# Fitting a minibinder to a DUF3244 domain-containing protein

How do two helices cover a surface that is greasy in some places and charged in others? Our target, a DUF3244 domain-containing protein from Bacteroidaceae, presents a leucine-rich helix and a set of strands where aromatic rings and methionines lie among charged side chains. A binder must shield the nonpolar parts from water without burying a charge that has no partner.

Target sequence: MKTKLITLLCVLMSISFCFAQSKDEIEMIKVIKQEGNVVPSSLMEEPRAFLHQPWLSVSLPESKEAVISVQNQLNGRIVYQQAYFHVQGMMIDLSGMPAGTYQLRIEMDGTVYTGTFRL

Starting minibinder, 81 residues: NEEEDEMMAEVIIKARKFKQMRQIFLQSKQEYEEVKEEQAGQGETEEVQIEKMYLILVYNNYIKLAEDLIQTIKQLLILLN

Predicted complex (target, then binder):
């Protein structure tokens, strides 16, 4: 009982400390967002994806409907599949997935975009 | 009890995800600053704008994970009381 409470309080204090250190960073991000009011999604003609293991980020050229799937190419298992509505980006947690080659599939407007990556 | 143990495990998992996203956020901010410095004097290039869009995406997820973790801790503290 007491050990669990002490652990939770330490986690809460750690989060608060992280946000206190990030206060200037948060204000800088807000200023950047205001000055670059809109990143023109029309300048991006194709979806983009980046892997910061275990996180996969996907950016769409504009706010659209899209189906995102991730498939393990060795065994053919779809380890992630989600339909998105009115979103321009998402981050997908791939933690716990075995090492190997995976295929990202982005389906929107009748077009399928694919890419491969390694975990 | 079992409910408390399950919620504590959930807190630990969410704390790990928060720490991972914080590292991604700090790295993304550094990458944005590097691209911005490399293109100083060229104004607002497409590359800088794309890096800024990625940084905002990561920041939003970082905040979402922090809020989710804090909410789970609050619920567990109520349960332990």

Every structure and verdict here comes from computation, and none from measurement. Each candidate is made from the best design so far, the incumbent, and compared with it.

## E33->F

Is the E33->F candidate predicted to bind the target worse?

Result: No, about equally. E33, in the binder's first helix, has no steady target contact, and phenylalanine only grazes target E25 and I29, probably burying too little to matter. The starting design stays.

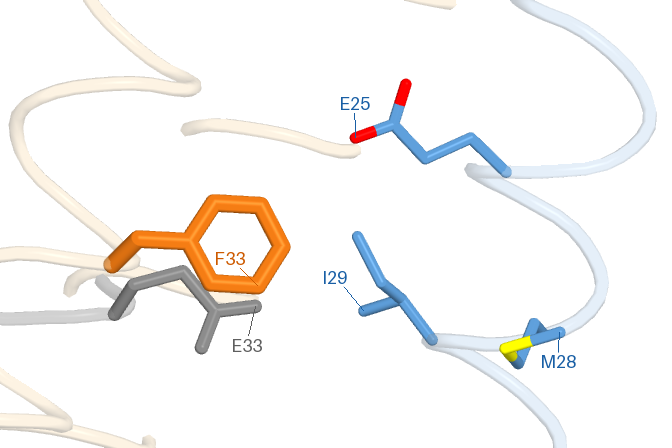
E33->F, with the old side chain gray, the new one orange, and target E25, M28 and I29 blue. Here and below, any dashes link polar atoms that lie close in one sampled model; the text follows the consensus of the predictions, so the two can differ.

## K17->H, Y54->I and I56->V

Would you expect this trio to be affinity-enhancing, affinity-reducing or affinity-neutral?

Result: Affinity-reducing, by prediction. In the incumbent, K17 forms a salt bridge with target D93, while Y54 and I56 rest against target F50 and K33. The candidate cannot be placed reliably on the target. Lost charge or lost bulk could be responsible.

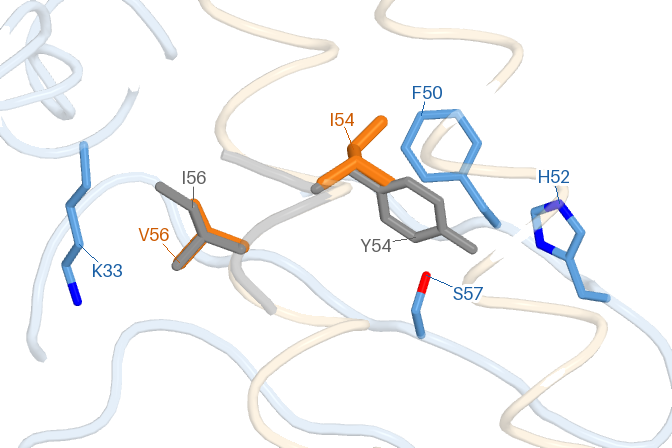
I56->V and Y54->I on the incumbent's pose, with target K33, F50, H52 and S57.

## Y54->L and I56->Y

Following Y54->L and I56->Y, how does binding compare with the incumbent's?

Result: It is predicted to be worse. No dependable pose emerges. Leucine removes the ring that meets target F50, and tyrosine adds bulk beside target K33, but we cannot separate their effects.

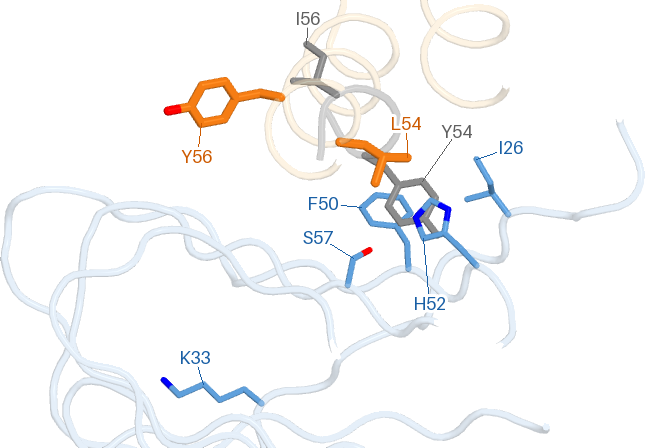
Y54->L and I56->Y with target I26, K33, F50, H52 and S57.

## E46->L and A66->I

Which label fits this pair: beneficial, detrimental or neutral?

Result: Detrimental to predicted binding. In the second helix, E46 contacts target L43 and A66 contacts target F19. Both mutations add hydrophobicity beside nonpolar partners, yet the pose becomes uncertain, so matching grease with grease seems insufficient.

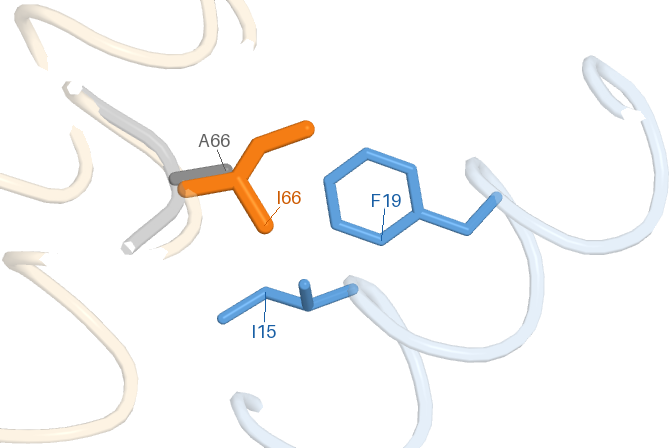
A66->I on the incumbent's pose, with target I15 and F19.

## E31->R and V58->A

Is the candidate with E31->R and V58->A expected to bind worse?

Result: Yes, worse. Binder E31 has no regular target partner, while V58 leans on target M91. Without a trustworthy pose, we cannot tell whether the charge reversal, the smaller side chain or their combination is at fault.

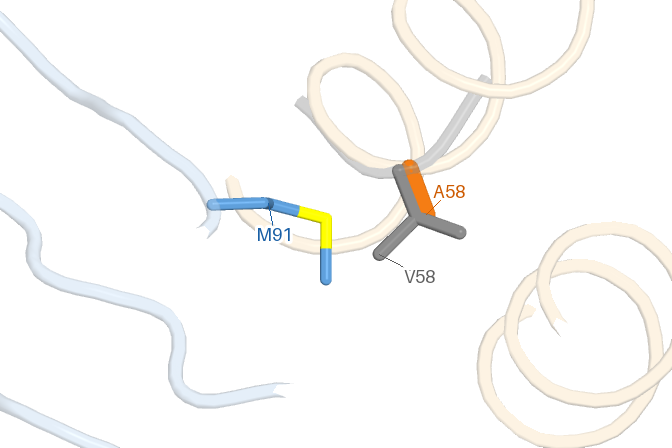
V58->A on the incumbent's pose, with target M91.

## K17->W

How would you categorise K17->W: affinity-enhancing, affinity-reducing or affinity-neutral?

Result: Affinity-reducing, as computed. Tryptophan cannot replace lysine's salt bridge to target D93. The pose is unresolved, but this lone mutation suggests that the site needs the charge, has no room for the ring, or both.

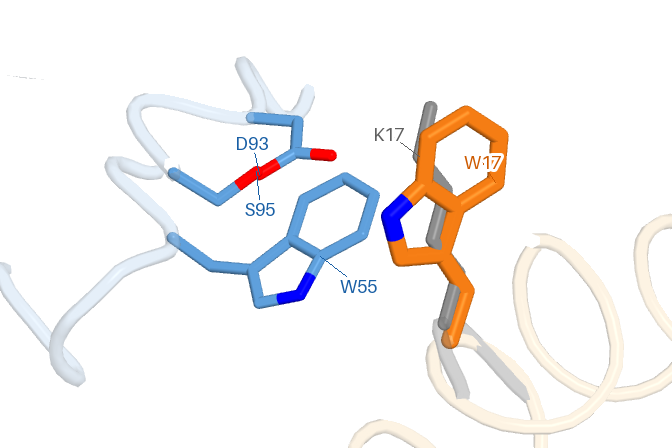
K17->W on the incumbent's pose, with target W55, D93 and S95.

## K17->R, L57->M and L77->F

With these three mutations, how does the binder compare with the incumbent?

Result: It is modelled to bind worse. Arginine keeps the positive charge facing target D93, while the replaced leucines, L57 and L77, cover target G89 to M91 and target L8 respectively. Altered shape may matter at any of these sites, and no clear pose tells us which.

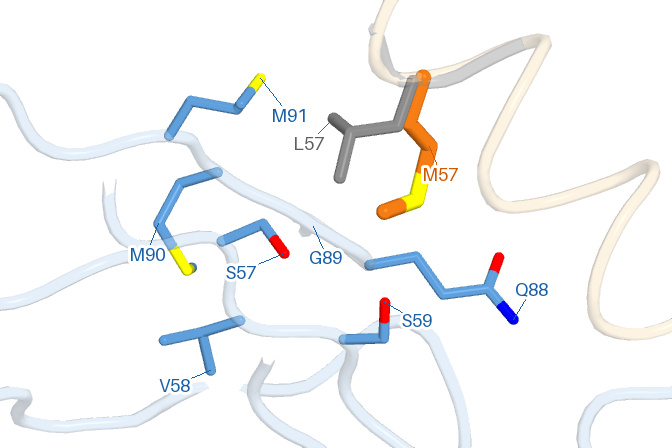
L57->M on the incumbent's pose, with target residues including G89, M90 and M91.

## M21->W

Choose a label for M21->W: beneficial, detrimental or neutral?

Result: Detrimental, in the prediction. The flexible M21 of the first helix nestles against target W55 and M91. A rigid indole may not fit there, though the candidate offers no reliable pose to inspect.

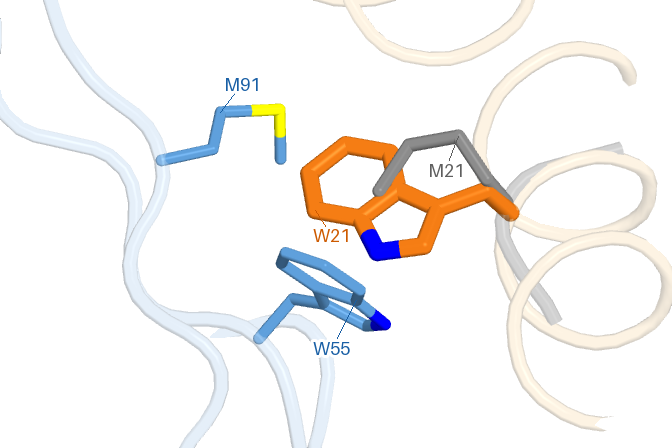
M21->W on the incumbent's pose, with target W55 and M91.

## I50->N and L65->K

Should we expect I50->N with L65->K to bind worse?

Result: Yes, the prediction is worse. Binder I50 lies against target R48, and L65 against target W55. Polar replacements plausibly cost more to bury, but the candidate's placement is unclear and neither mutation is tested alone.

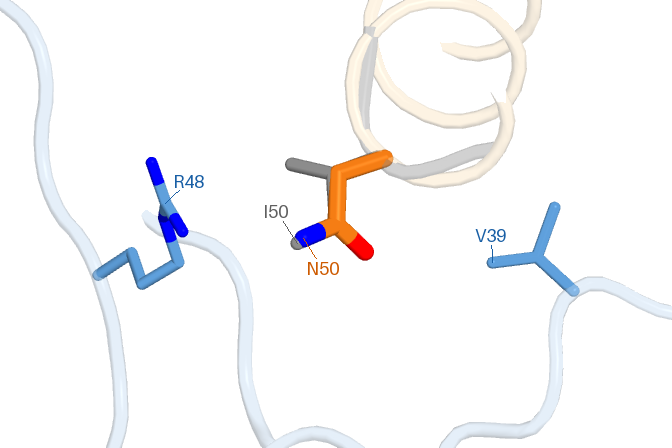
I50->N on the incumbent's pose, with target V39 and R48.

## Y62->L

Is Y62->L affinity-enhancing, affinity-reducing or affinity-neutral?

Result: Affinity-enhancing by a large predicted margin, and it becomes the incumbent. Y62, in the second helix, only brushes target C18 and S22, and leucine makes no steady target contact. The pose shifts, however: binder E4 meets target K4, and K19 hydrogen-bonds to target S14. Binder F18 and R22 leave target C18, and K29 loses its salt bridge to target E25. The benefit seems indirect, perhaps because removing the ring lets the helices settle differently.

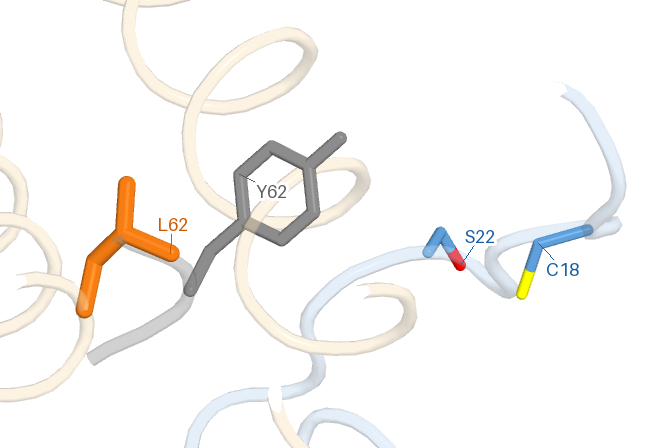
Y62->L with target C18 and S22.

## N1->E, K17->N and I24->L

After these mutations, where does binding stand against the incumbent's?

Result: It is predicted to be far worse. Binder N1 scarcely reaches target K4, whereas K17 pairs with target D93 and I24 sits against target H52 and W55. The lost salt bridge is a reasonable suspect, but three changes and no credible pose leave the cause open.

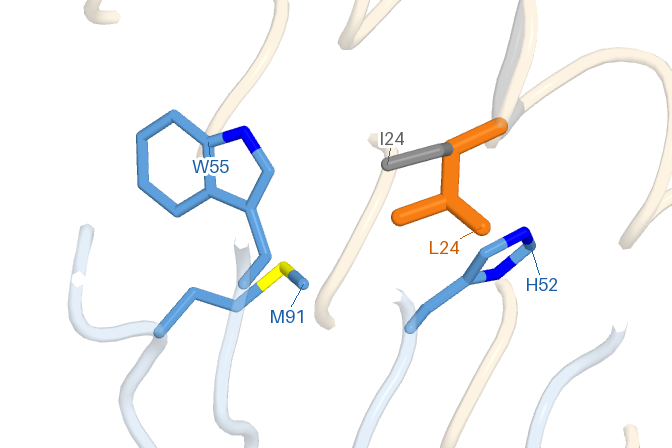
I24->L on the incumbent's pose, with target H52, W55 and M91.

## Q23->K and E46->Q

Would you call this pair beneficial, detrimental or neutral?

Result: Detrimental to modelled binding. Binder position 23 loses touch with target C18, while Q46 stays on target L43 and adds a hydrogen bond to its backbone. The pose shifts, giving binder F18 new packing but breaking hydrogen bonds from K19 to target S14 and from Q27 to target H52. Those losses may outweigh the gains.

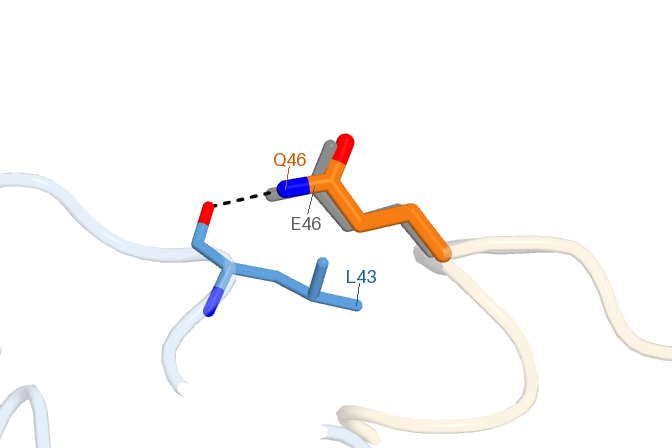
E46->Q with target L43, the old binder laid onto the new pose.

## Q20->R

Is the Q20->R candidate predicted to bind worse?

Result: Yes, far worse. Q20, in the first helix, rests on target P54. Arginine's length and charge may be hard to accommodate there, although no firm pose confirms this.

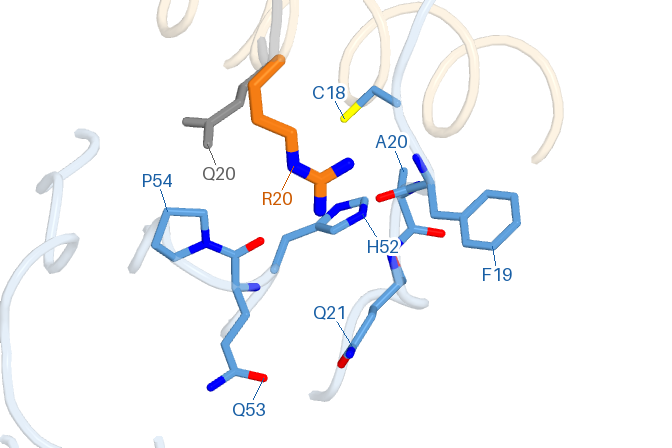
Q20->R on the incumbent's pose, with target residues including H52, Q53 and P54.

## N61->I

Where does N61->I belong: affinity-enhancing, affinity-reducing or affinity-neutral?

Result: Strongly affinity-reducing, by prediction. Binder N61 touches target M91, seemingly a good partner for isoleucine, so that contact does not explain the outcome. The pose is undetermined; the amide's shape or polarity may matter.

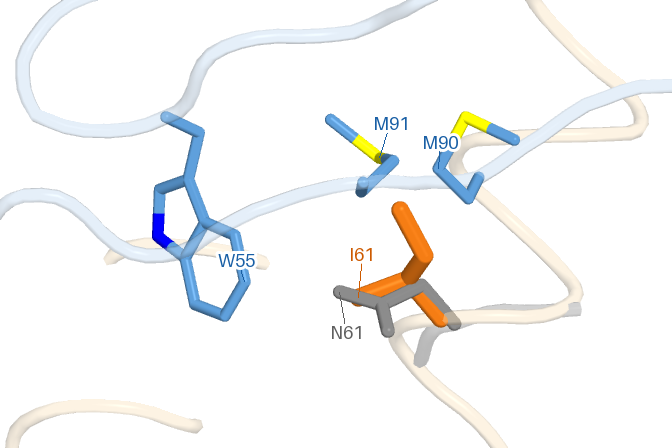
N61->I on the incumbent's pose, with target W55, M90 and M91.

## L57->W

Which is L57->W: beneficial, detrimental or neutral?

Result: Severely detrimental to computed binding. L57, in the second helix, lies along target G89, M90 and M91. Tryptophan is probably too large to sit so close to that strand, and the candidate finds no convincing pose.

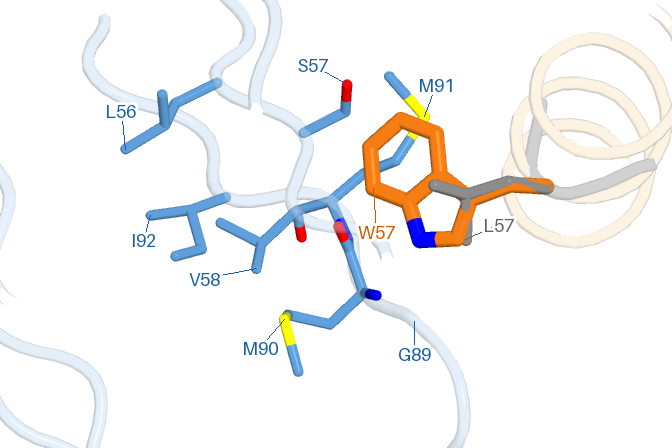
L57->W on the incumbent's pose, with target residues including S57, G89, M90 and M91.

## Q23->E and Y59->E

Do we expect Q23->E with Y59->E to bind worse?

Result: No, it is predicted to bind better, and both mutations are carried forward. Binder position 23 moves from target C18 to F19, while position 59 has no steady target contact before or after. Binder I12 gains target L8, K19 trades its hydrogen bonds with target S14 for packing on target F17, and L57 exchanges target M90 for S59. Neither glutamate can claim the gain alone.

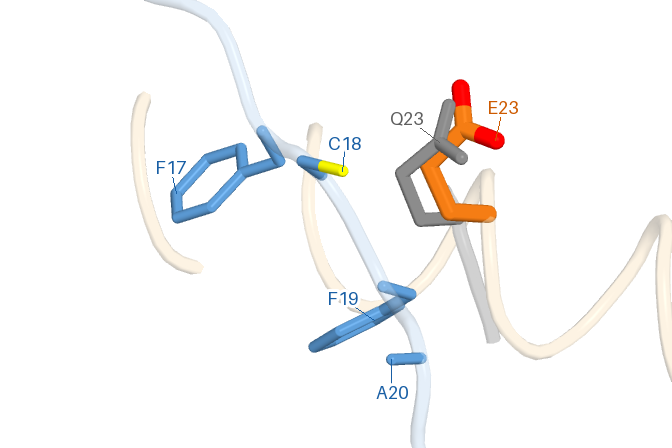
Q23->E with target F17, C18, F19 and A20.

## M53->F and L65->M

Does this pair enhance affinity, reduce it or leave it unchanged?

Result: It reduces predicted affinity. Binder M53 contacts target F50 and S59, whereas phenylalanine meets target M44 instead. Position 65 stays on target W55, and binder L57 moves from target S59 to M90 and M91. Leaving target F50 may be costly, but L65->M could also contribute.

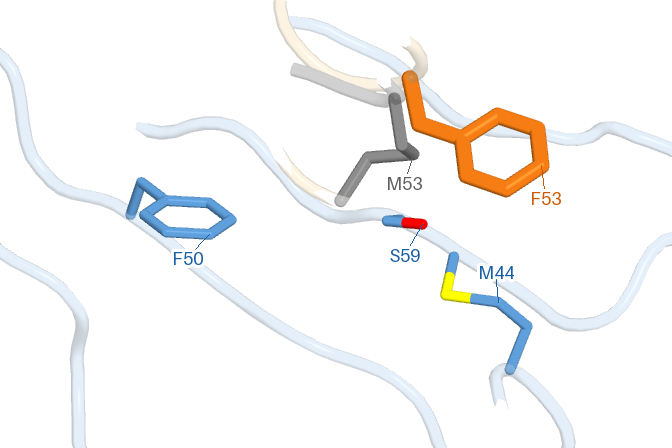
M53->F with target M44, F50 and S59.

## R22->A, I50->V and V58->A

Following these three mutations, how does the binder compare with the incumbent?

Result: It is predicted to bind better, and takes over. Binder V50 keeps isoleucine's partners, target R48 and F50, and adds target M44. A58 only skims target M91, and position 22 has no steady target contact either way. Binder E47 gains a salt bridge to target R48 and Q49 a hydrogen bond to the backbone of target L43, while losses include Q20's hydrogen bond to target W55. Smaller side chains may let the second helix reseat. V58->A also appears in a losing candidate, with E31->R, so its own effect remains unknown.

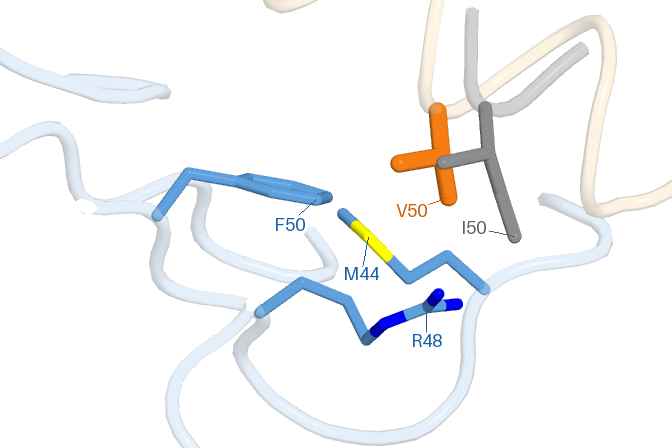
I50->V with target M44, R48 and F50.

## What this target wants from a binder

That last candidate is the best overall, predicted to bind far better than the start. It carries R22->A, Q23->E, I50->V, V58->A, Y59->E and Y62->L.

Final sequence: NEEEDEMMAEVIIKARKFKQMAEIFLQSKQEYEEVKEEQAGQGETEEVQVEKMYLILAENNLIKLAEDLIQTIKQLLILLN

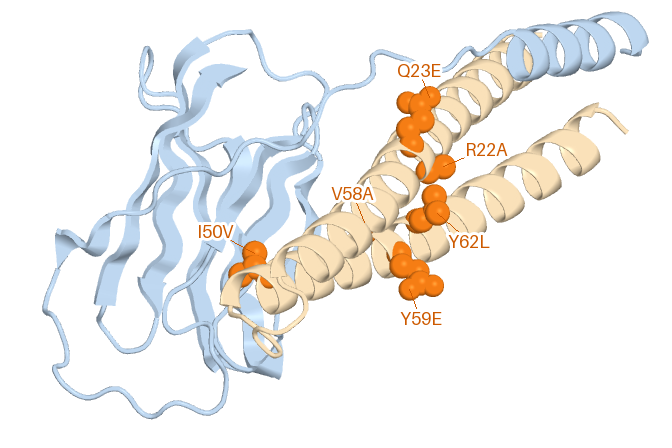
The final complex, with the target pale blue, the binder pale orange and side chains that differ from the start as orange spheres.

Against the target's strands, the predictions favor mostly medium-sized nonpolar side chains: binder M21, I24 and L65 around target W55, L57 along target G89 to M91, and V50 with the aromatic Y54 on target F50. On the target's helix, binder M8, V11 and I12 cover target L8, though no mutation tests them.

The favored model also pairs its charges: binder K17 with target D93, E4 and D5 with target K4, E46 and E47 with target R48, and E31 and E51 with target K23. Every candidate replacing K17 fares worse, although only tryptophan is tested alone.

The predictions favor keeping the amides Q20 and N61 over arginine and isoleucine respectively, and avoiding tryptophan at binder positions 17, 21 and 57. They prefer leucine to tyrosine at 62 and, as groups, glutamates at 23 and 59 and smaller side chains at 22, 50 and 58. Positions that hardly touch the target deserve attention too, since they may decide how the rest of the binder sits.